# A nanobody against a response regulator receiver domain

The starting design was a 113-residue nanobody that modelling could not place on its target with any confidence. The target was a response regulator receiver domain protein from Planctomycetota, and the sequence used may represent just one domain of it.

Starting nanobody: QVQLQESGGGLVQAGGSLRLSCAASGNKRGLNYMGWYRQAPGKEREFVAAISSGGDTNYADSVKGRFTISRDNAKNTVYLQMNSLKPEDTAVYYCASLTTGYWGQGTQVTVSS

Target: MTKTLLDCGNCGPDFNSIRQMVKTNFGASVIQSHGTEDTLQILREKKIDLVTVNRKLDRDYTDGMEVIRAIKADPEVGSVPVMLVTNYEEHQEAAIKEGCVRGFGKLSVSDDSTRQLLEPFLANNQGQTDRQRKTQSNPQS

Backbone model:
Amino acid sequence: MTKTLLDCGNCGPDFNSIRQMVKTNFGASVIQSHGTEDTLQILREKKIDLVTVNRKLDRDYTDGMEVIRAIKADPEVGSVPVMLVTNYEEHQEAAIKEGCVRGFGKLSVSDDSTRQLLEPFLANNQGQTDRQRKTQSNPQS
Amino acid sequence: QVQLQESGGGLVQAGGSLRLSCAASGNKRGLNYMGWYRQAPGKEREFVAAISSGGDTNYADSVKGRFTISRDNAKNTVYLQMNSLKPEDTAVYYCASLTTGYWGQGTQVTVSS
Repeated sequence: MTKTLLDCGNCGPDFNSIRQMVKTNFGASVIQSHGTEDTLQILREKKIDLVTVNRKLDRDYTDGMEVIRAIKADPEVGSVPVMLVTNYEEHQEAAIKEGCVRGFGKLSVSDDSTRQLLEPFLANNQGQTDRQRKTQSNPQS
Repeated sequence: QVQLQESGGGLVQAGGSLRLSCAASGNKRGLNYMGWYRQAPGKEREFVAAISSGGDTNYADSVKGRFTISRDNAKNTVYLQMNSLKPEDTAVYYCASLTTGYWGQGTQVTVSS
């Protein structure tokens, strides 16, 4: 099954960087949201395997932690894994206290360490078998 | 905050089985998402399997159908049952808290042909 990431609050270039990275590494699909209301609506309507939330939302520059708190307080969707997108460790620690898993920063989107953080949530159980047979001889960096 | 202790590694012939254990202690929130990674000599560390506190699992394609992750929440222990082992499964296996990013010290698995 193809995995789906919901990316909340990143501007176009940053959203596209994340989308290309997860497509290349996992064959995963990415849906974009911009704040609390559209994020919760998508989570109720679609199977989402991981949510990434930008620390400063692209539309109104408010704190992405508000989106995280809203997700985690919702009894229907609160079990979804959520990562905060930030380069600062104290922000990651605060997100972990709110029930997130450790996230990554925009400066490290292409790093192998970021791929390793995402793999538990986005590795494709079905489609990877075909891709692995076709690309087994193409070692990564 | 979270302490992780792997055990159960060793030497086994190809086609054999091993069961790894990861005893975890510390903050319960840090145990919500647990996993196994492995690193072979000269290679990057790679994902093997993950399990949530609710029992949802995910596997790397290379181990799917051969490895099974499980947990016993009463014992705060995560297991990796490894069947049909191949020489390419030879690696140091690390237990990890995916929530906190903390890792155990690793346990060696060696599969001889």

Every structure and every effect on binding described here came from computation, not experiment. Residues are numbered sequentially along each chain, not by an antibody scheme. Each trial altered the working design, meaning the best design up to that point, and was judged against it. All substitutions were in the nanobody, whose three binding loops are called CDR1, CDR2 and CDR3.

## The CDR1 and CDR3 loops

Trial 1 combined Y to R at position 33, in CDR1, with G to F at position 101, in CDR3. Modelled with the target, this variant was seemingly a weaker binder. It traded an aromatic ring for a positive charge in one loop and added a ring to the other. Neither design had a reliable placement, so contacts could not explain the result.

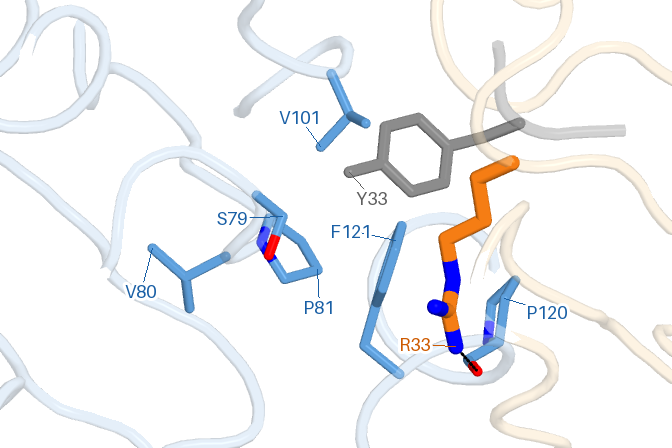
Y to R at position 33, with the old side chain in gray, the new one in orange, and target residues including S79, P81, V101 and F121 in blue. The close-ups each come from a single predicted structure, whose polar contacts are dashed; only those that persist from model to model count as bonds in the text.

Trial 2 brought Y to M at position 33 and T to E at position 99, in CDR3. The pair was predicted to hurt binding. A flexible hydrophobic chain replaced the ring, and an acid replaced a small polar residue. The complex remained uncertain, and the effects of the two substitutions could not be separated.

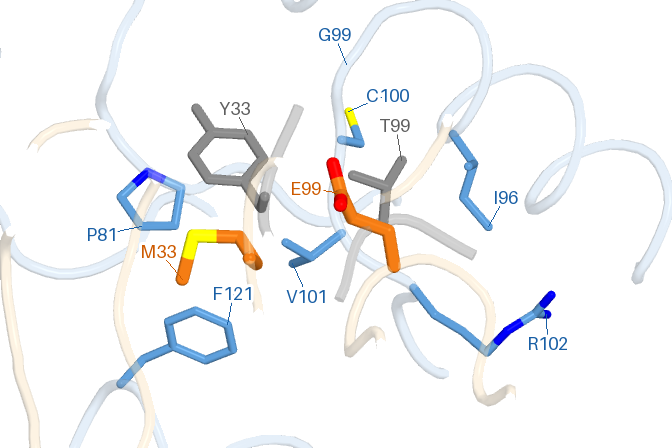
Y to M at position 33 and T to E at position 99, with target residues including P81, V101, R102 and F121.

In trial 3, R to H at position 29, in CDR1, and G to W at position 101 yielded a binder predicted to be tighter. The nanobody now took up a well-defined position. Its H29 rested against target K97, while W101 lay against target R102, Q116 and L117, spanning a loop and a helix.

Tryptophan offers a broad surface where glycine has no side chain, and removing an arginine may have eased repulsion near the target's lysine. Either could have contributed, and this trial did not distinguish them. Both substitutions entered the working design.

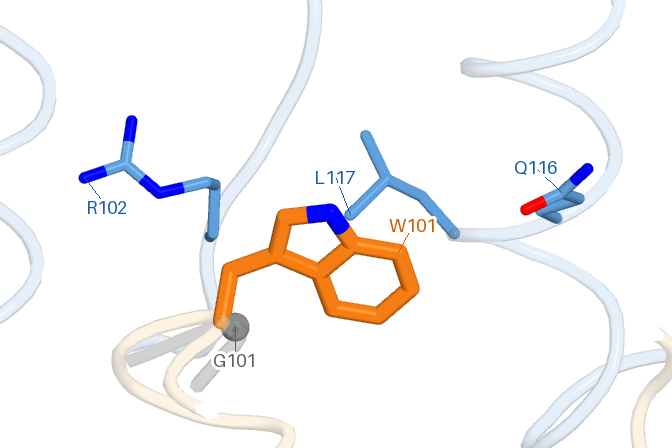
G to W at position 101, with target R102, Q116 and L117.

## CDR2 and the edges of the site

Trial 4 made N to G at position 58, in CDR2. In the modelled complex, this variant appeared to be a far weaker binder. N58 had touched target P120 and hydrogen-bonded to its backbone, whereas the glycine variant could no longer be placed reliably. Losing the amide probably removed an anchor, and glycine may also have made the loop more mobile.

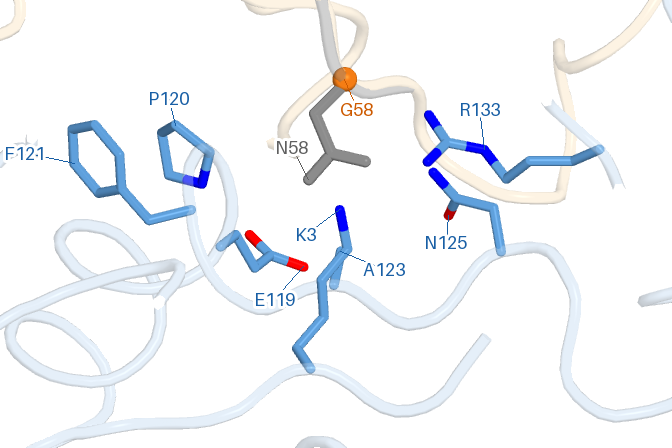
N to G at position 58, with the variant laid onto the earlier design's pose near target E119, P120, F121, A123 and N125.

Consider trial 5, T to M at position 57, in CDR2, with T to A at position 100, in CDR3. Together they harmed predicted binding. T57 had only grazed target R133, and T100 had done the same with target I96 and R102, yet the variant lost its defined placement. Such light contacts did not explain the result, although either threonine might have helped shape its loop.

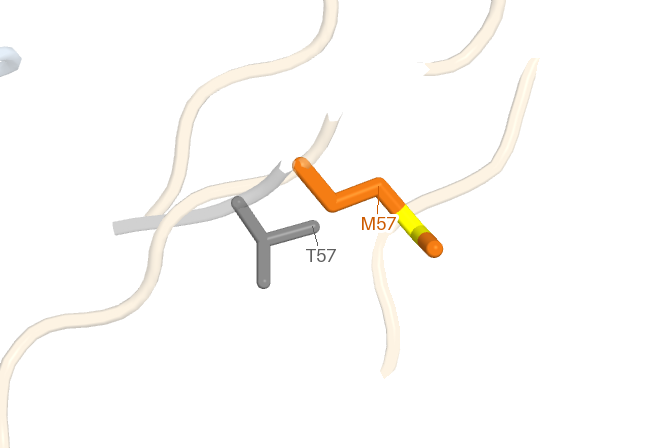
T to M at position 57, with no target residue near enough to be drawn.

In trial 6, H to I at position 29 gave a tighter binder in the prediction. Histidine had leaned on target K97, while isoleucine lightly brushed target I96, K97 and G99, around the end of a helix. A nonpolar side chain may have suited the target's isoleucine and the hydrocarbon stem of its lysine, but these faint contacts offered little evidence. I29 was carried forward.

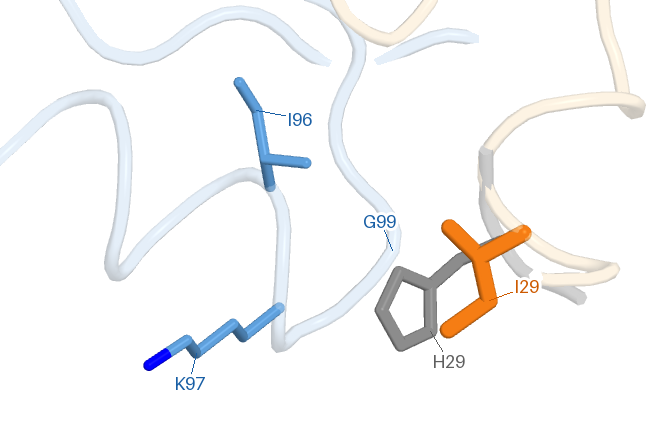
H to I at position 29, with target I96, K97 and G99.

## The target surface around Q116, P120 and F121

Trial 7 made W to M at position 101. The variant, modelled on the target, looked like a weaker binder. Of tryptophan's partners, target R102, Q116 and L117, methionine kept only L117. The nanobody also shifted: Y33 lost its packing against target F121, A50 left target P120, and framework residue Y37 lost its hydrogen bond to the backbone of target Q116. This suggested that the rigid ring helped seat the surrounding interface.

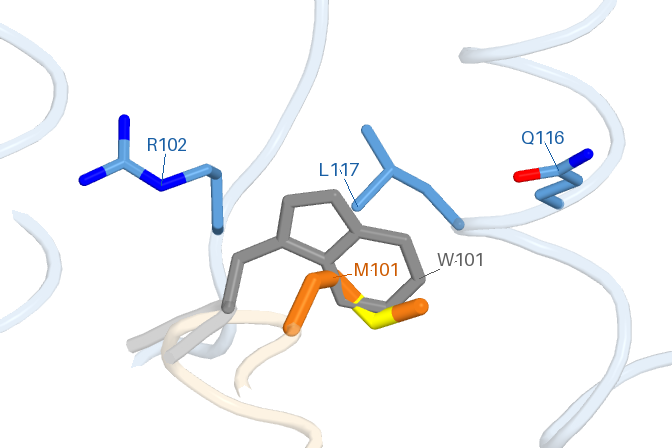
W to M at position 101, with target R102, Q116 and L117.

Trial 8 turned to Y to I at position 33. This was predicted to hurt binding severely. The tyrosine had hydrogen-bonded to the backbone of target S79 while nestling against target P81, V101 and F121. With isoleucine, no dependable placement remained. Here position 33 was changed alone, and hydrophobicity was apparently not enough, since isoleucine lacks tyrosine's reach, flat ring and hydroxyl group.

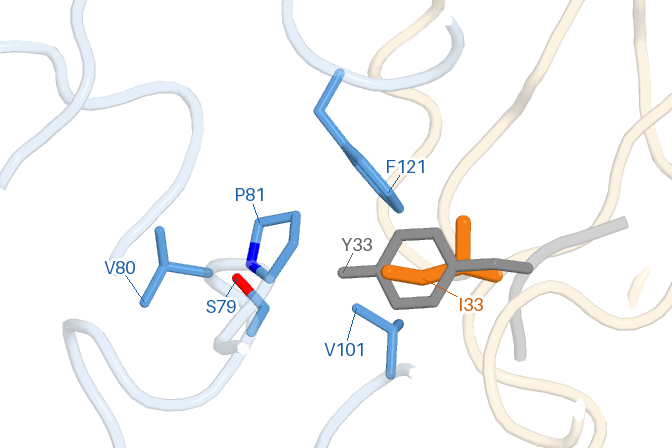
Y to I at position 33, with target S79, V80, P81, V101 and F121.

In trial 9, L to I at position 98, in CDR3, produced a binder predicted to be far tighter. Leucine had contacted target P120, and isoleucine reached both P120 and F121. The two side chains have the same atoms, but isoleucine branches closer to the backbone. That shape probably fitted the adjoining proline and phenylalanine rings more snugly. I98 joined the working design.

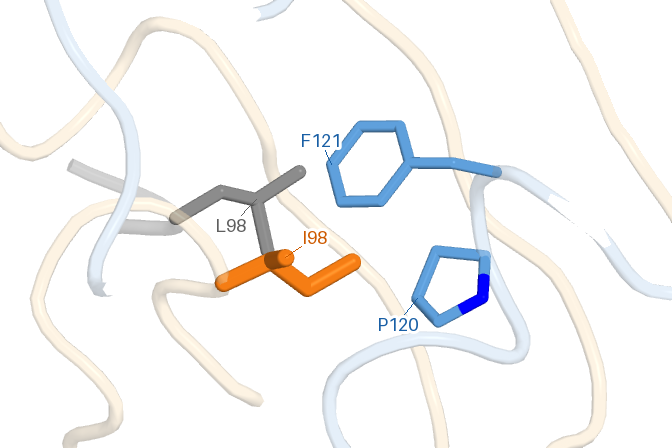
L to I at position 98, with target P120 and F121.

Trial 10 made I to Y at position 98. Modelled in the complex, this variant was seemingly a much weaker binder. Tyrosine stayed against target P120 but lost target F121, and the nanobody moved. Taken with the leucine result, this suggested a hydrophobic site sensitive to shape, where a longer aromatic side chain was hard to accommodate.

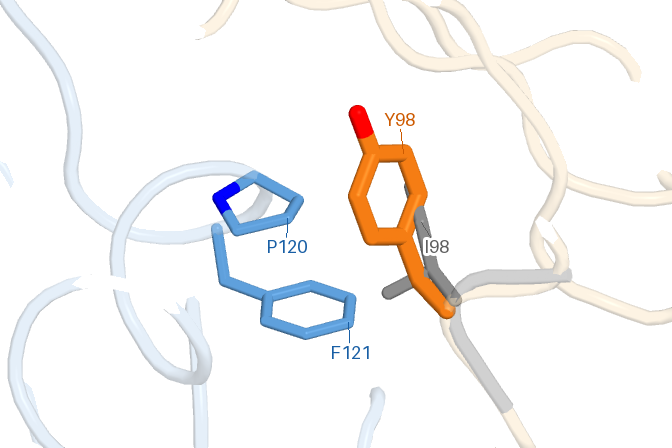
I to Y at position 98, with the old binder laid onto the new pose beside target P120 and F121.

Take trial 11, W to T at position 101. It reduced predicted binding. Threonine still met target R102 but no longer packed against target Q116 or L117. In the nanobody framework, Y37 and the backbone of R45 lost their hydrogen bonds with target Q116, and E44 lost its salt bridge to target R115. Threonine was probably too small to span the target's loop and helix.

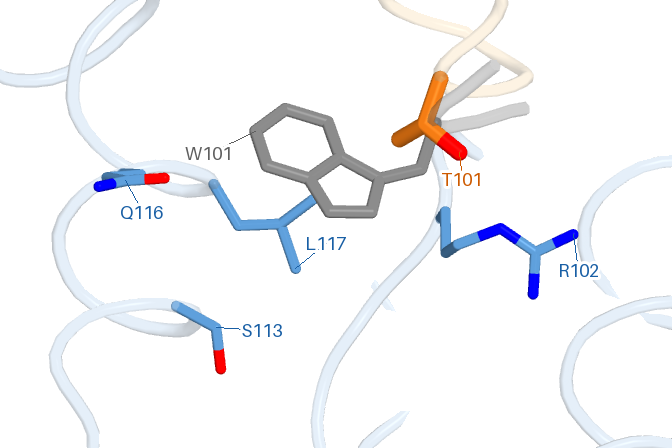
W to T at position 101, with target R102, S113, Q116 and L117.

In trial 12, W to L at position 101 yielded a far looser binder in the model. Leucine retained target R102 and L117 but missed Q116, and the hydrogen bonds from Y37 and R45 to that target residue disappeared again. A medium-sized hydrophobic group evidently could not reproduce the reach of tryptophan's two fused rings.

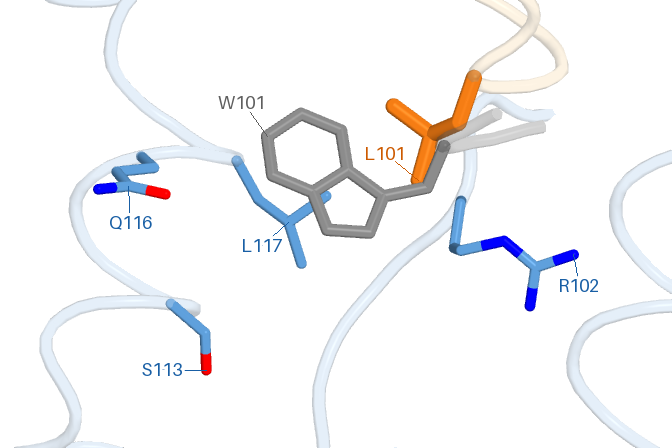
W to L at position 101, with target R102, S113, Q116 and L117.

Trial 13 made N to L at position 58. The modelled variant appeared to bind much more weakly. In the working design, N58 hydrogen-bonded to the backbone of target P120 and to target N125, whereas leucine merely rested on P120. The nanobody shifted, separating A50 from target P120 and K64 from target N125. Leucine resembles asparagine in size but has no polar tip, which pointed to the hydrogen bonds as the important feature.

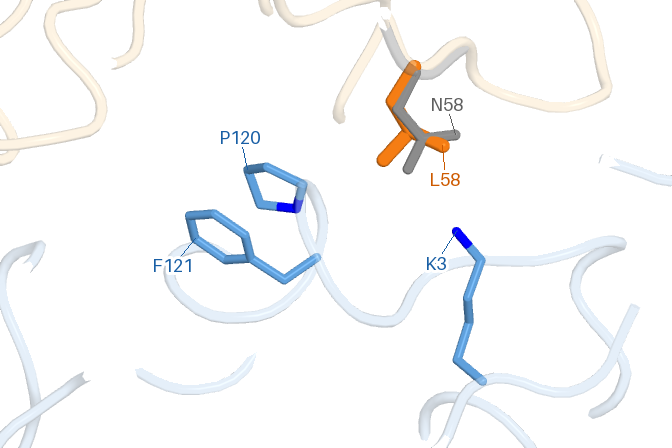
N to L at position 58, with the old binder laid onto the new pose beside target K3, P120 and F121.

Trial 14 concerned W to I at position 101. This was predicted to impair binding. Like leucine, isoleucine kept target R102 and L117 but lost target Q116, along with the hydrogen bonds that Y37 and R45 had made there. The contacts did not explain why leucine suffered more. Still, methionine, threonine, leucine and isoleucine all lost both the packing against target Q116 and the Y37 bond, suggesting that tryptophan held this region together.

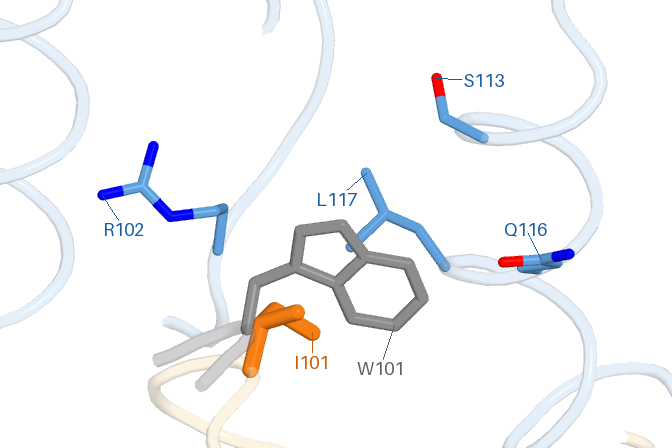
W to I at position 101, with target R102, S113, Q116 and L117.

## The target loops around N125 and R102

In trial 15, Y to W at position 59, in CDR2, gave a binder computed to be tighter. Tyrosine had only skimmed target N125. Tryptophan lay along target N125, Q126 and G127 and hydrogen-bonded to N125 through both its backbone and its side chain.

Nearby, G55 gained a backbone-to-backbone hydrogen bond with target T129. T57 gained one with target G127, plus a side-chain bond to the same backbone, although K64 lost contact with target N125. The larger ring may have steadied this stretch of the target's tail alongside CDR2, allowing the two backbones to pair. W59 was carried forward.

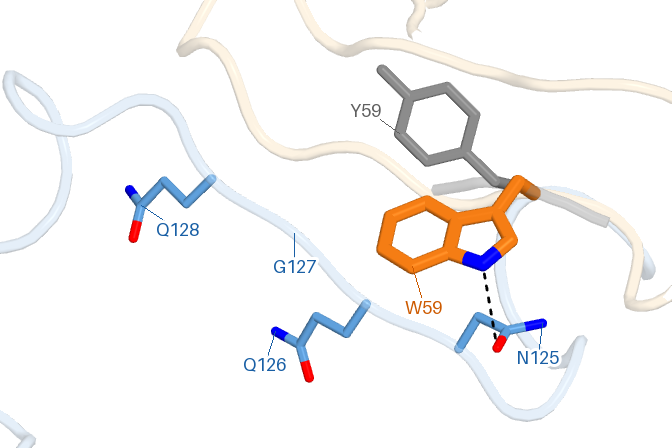
Y to W at position 59, with target N125, Q126, G127 and Q128.

Trial 16 paired G to T at position 54, in CDR2, with T to N at position 99. Modelled with the target, the variant seemed a weaker binder. G54 had lightly touched target Q128, while threonine there found no consistent partner. N99 preserved the backbone pairing with target R102 and added a hydrogen bond to the backbone of target C100.

However, the nanobody moved, losing the packing of I29 on target I96, the Y37 bond to target Q116 and the E44 salt bridge to target R115. One new hydrogen bond apparently did not repay these losses, though neither substitution could be blamed alone.

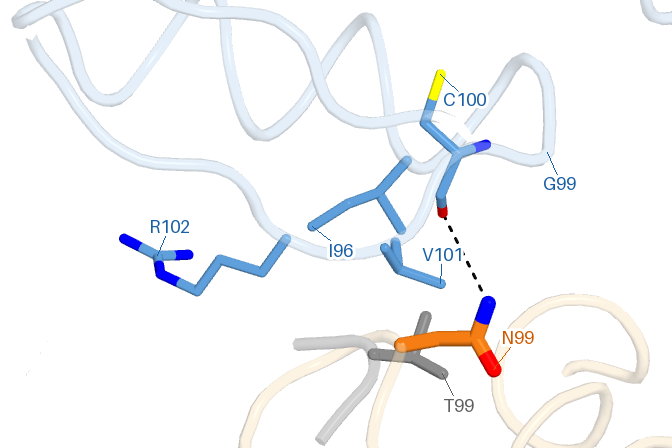
T to N at position 99, with target I96, G99, C100, V101 and R102.

Now consider trial 17, Y to L at position 33 with T to P at position 99. The pair was predicted to damage binding greatly, and the nanobody's placement became uncertain. Leucine could not supply tyrosine's hydrogen bond to target S79, or its ring against target P81, V101 and F121. Proline restricts the backbone and lacks an amide hydrogen, so it may have disrupted the pairing of T99 with target R102. Either change could have been costly.

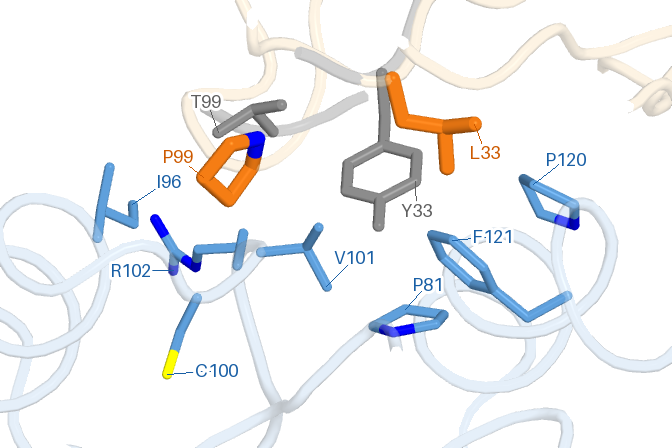
Y to L at position 33 and T to P at position 99, with the variant laid onto the earlier design's pose near target P81, V101, R102 and F121.

In trial 18, N to F at position 58 yielded a binder expected to be looser. N58 had hydrogen-bonded to the backbones of target P120 and A123 and fitted against both, as well as target N125. Phenylalanine instead met target F121, and the nanobody shifted. Y33 lost target P81, A50 lost target P120, and G55 lost its bond to target T129. As with glycine and leucine, the likely problem was a residue unable to make asparagine's side-chain hydrogen bonds.

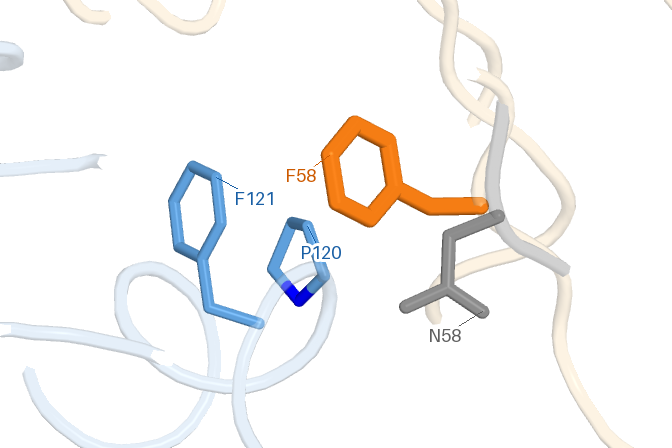
N to F at position 58, with the old binder laid onto the new pose beside target P120 and F121.

## The whole interface

The best design overall came from trial 15 and was predicted to bind far better than the start. It carried R to I at position 29, Y to W at position 59, L to I at position 98 and G to W at position 101, and its interface was modelled with confidence.

Final nanobody: QVQLQESGGGLVQAGGSLRLSCAASGNKIGLNYMGWYRQAPGKEREFVAAISSGGDTNWADSVKGRFTISRDNAKNTVYLQMNSLKPEDTAVYYCASITTWYWGQGTQVTVSS

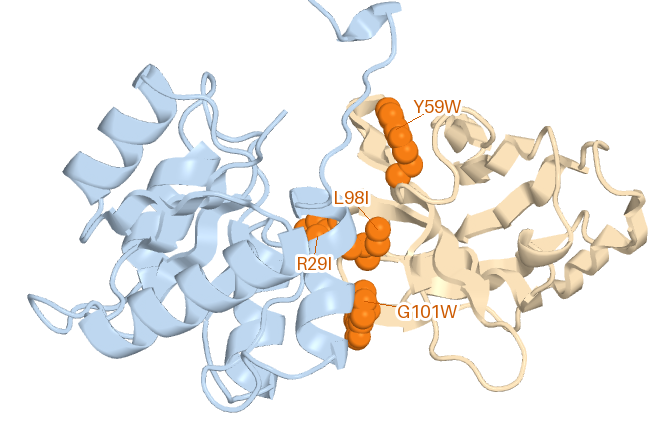
The whole final complex, with the target in pale blue, the nanobody in pale orange and the side chains that differ from the start as orange spheres.

For this target, the predictions favored closely fitted hydrophobic side chains supported by hydrogen bonds to the target's backbone. At the center, they preferred tyrosine at position 33, to cover target P81, V101 and F121 while bonding to S79, and compact, branched isoleucine at position 98, against target P120 and F121. Position 101 did best with tryptophan, broad enough to span target R102, Q116 and L117, with framework residues Y37, E44 and R45 engaging the same helix.

In CDR2, the predictions favored asparagine's small amide at position 58, facing the backbone of target P120 and A123, and tryptophan at position 59, along target N125 to G127. At the edge, isoleucine was preferred to histidine at position 29, beside target I96 and K97.

They argued against aliphatic replacements for Y33, smaller nonaromatic residues at position 101, tyrosine at position 98, and glycine or hydrophobic residues at position 58. Keeping T99 paired with target R102 also looked prudent, although it was never changed alone. In these models, a new local contact was not worth having when it came with a shift that broke several others.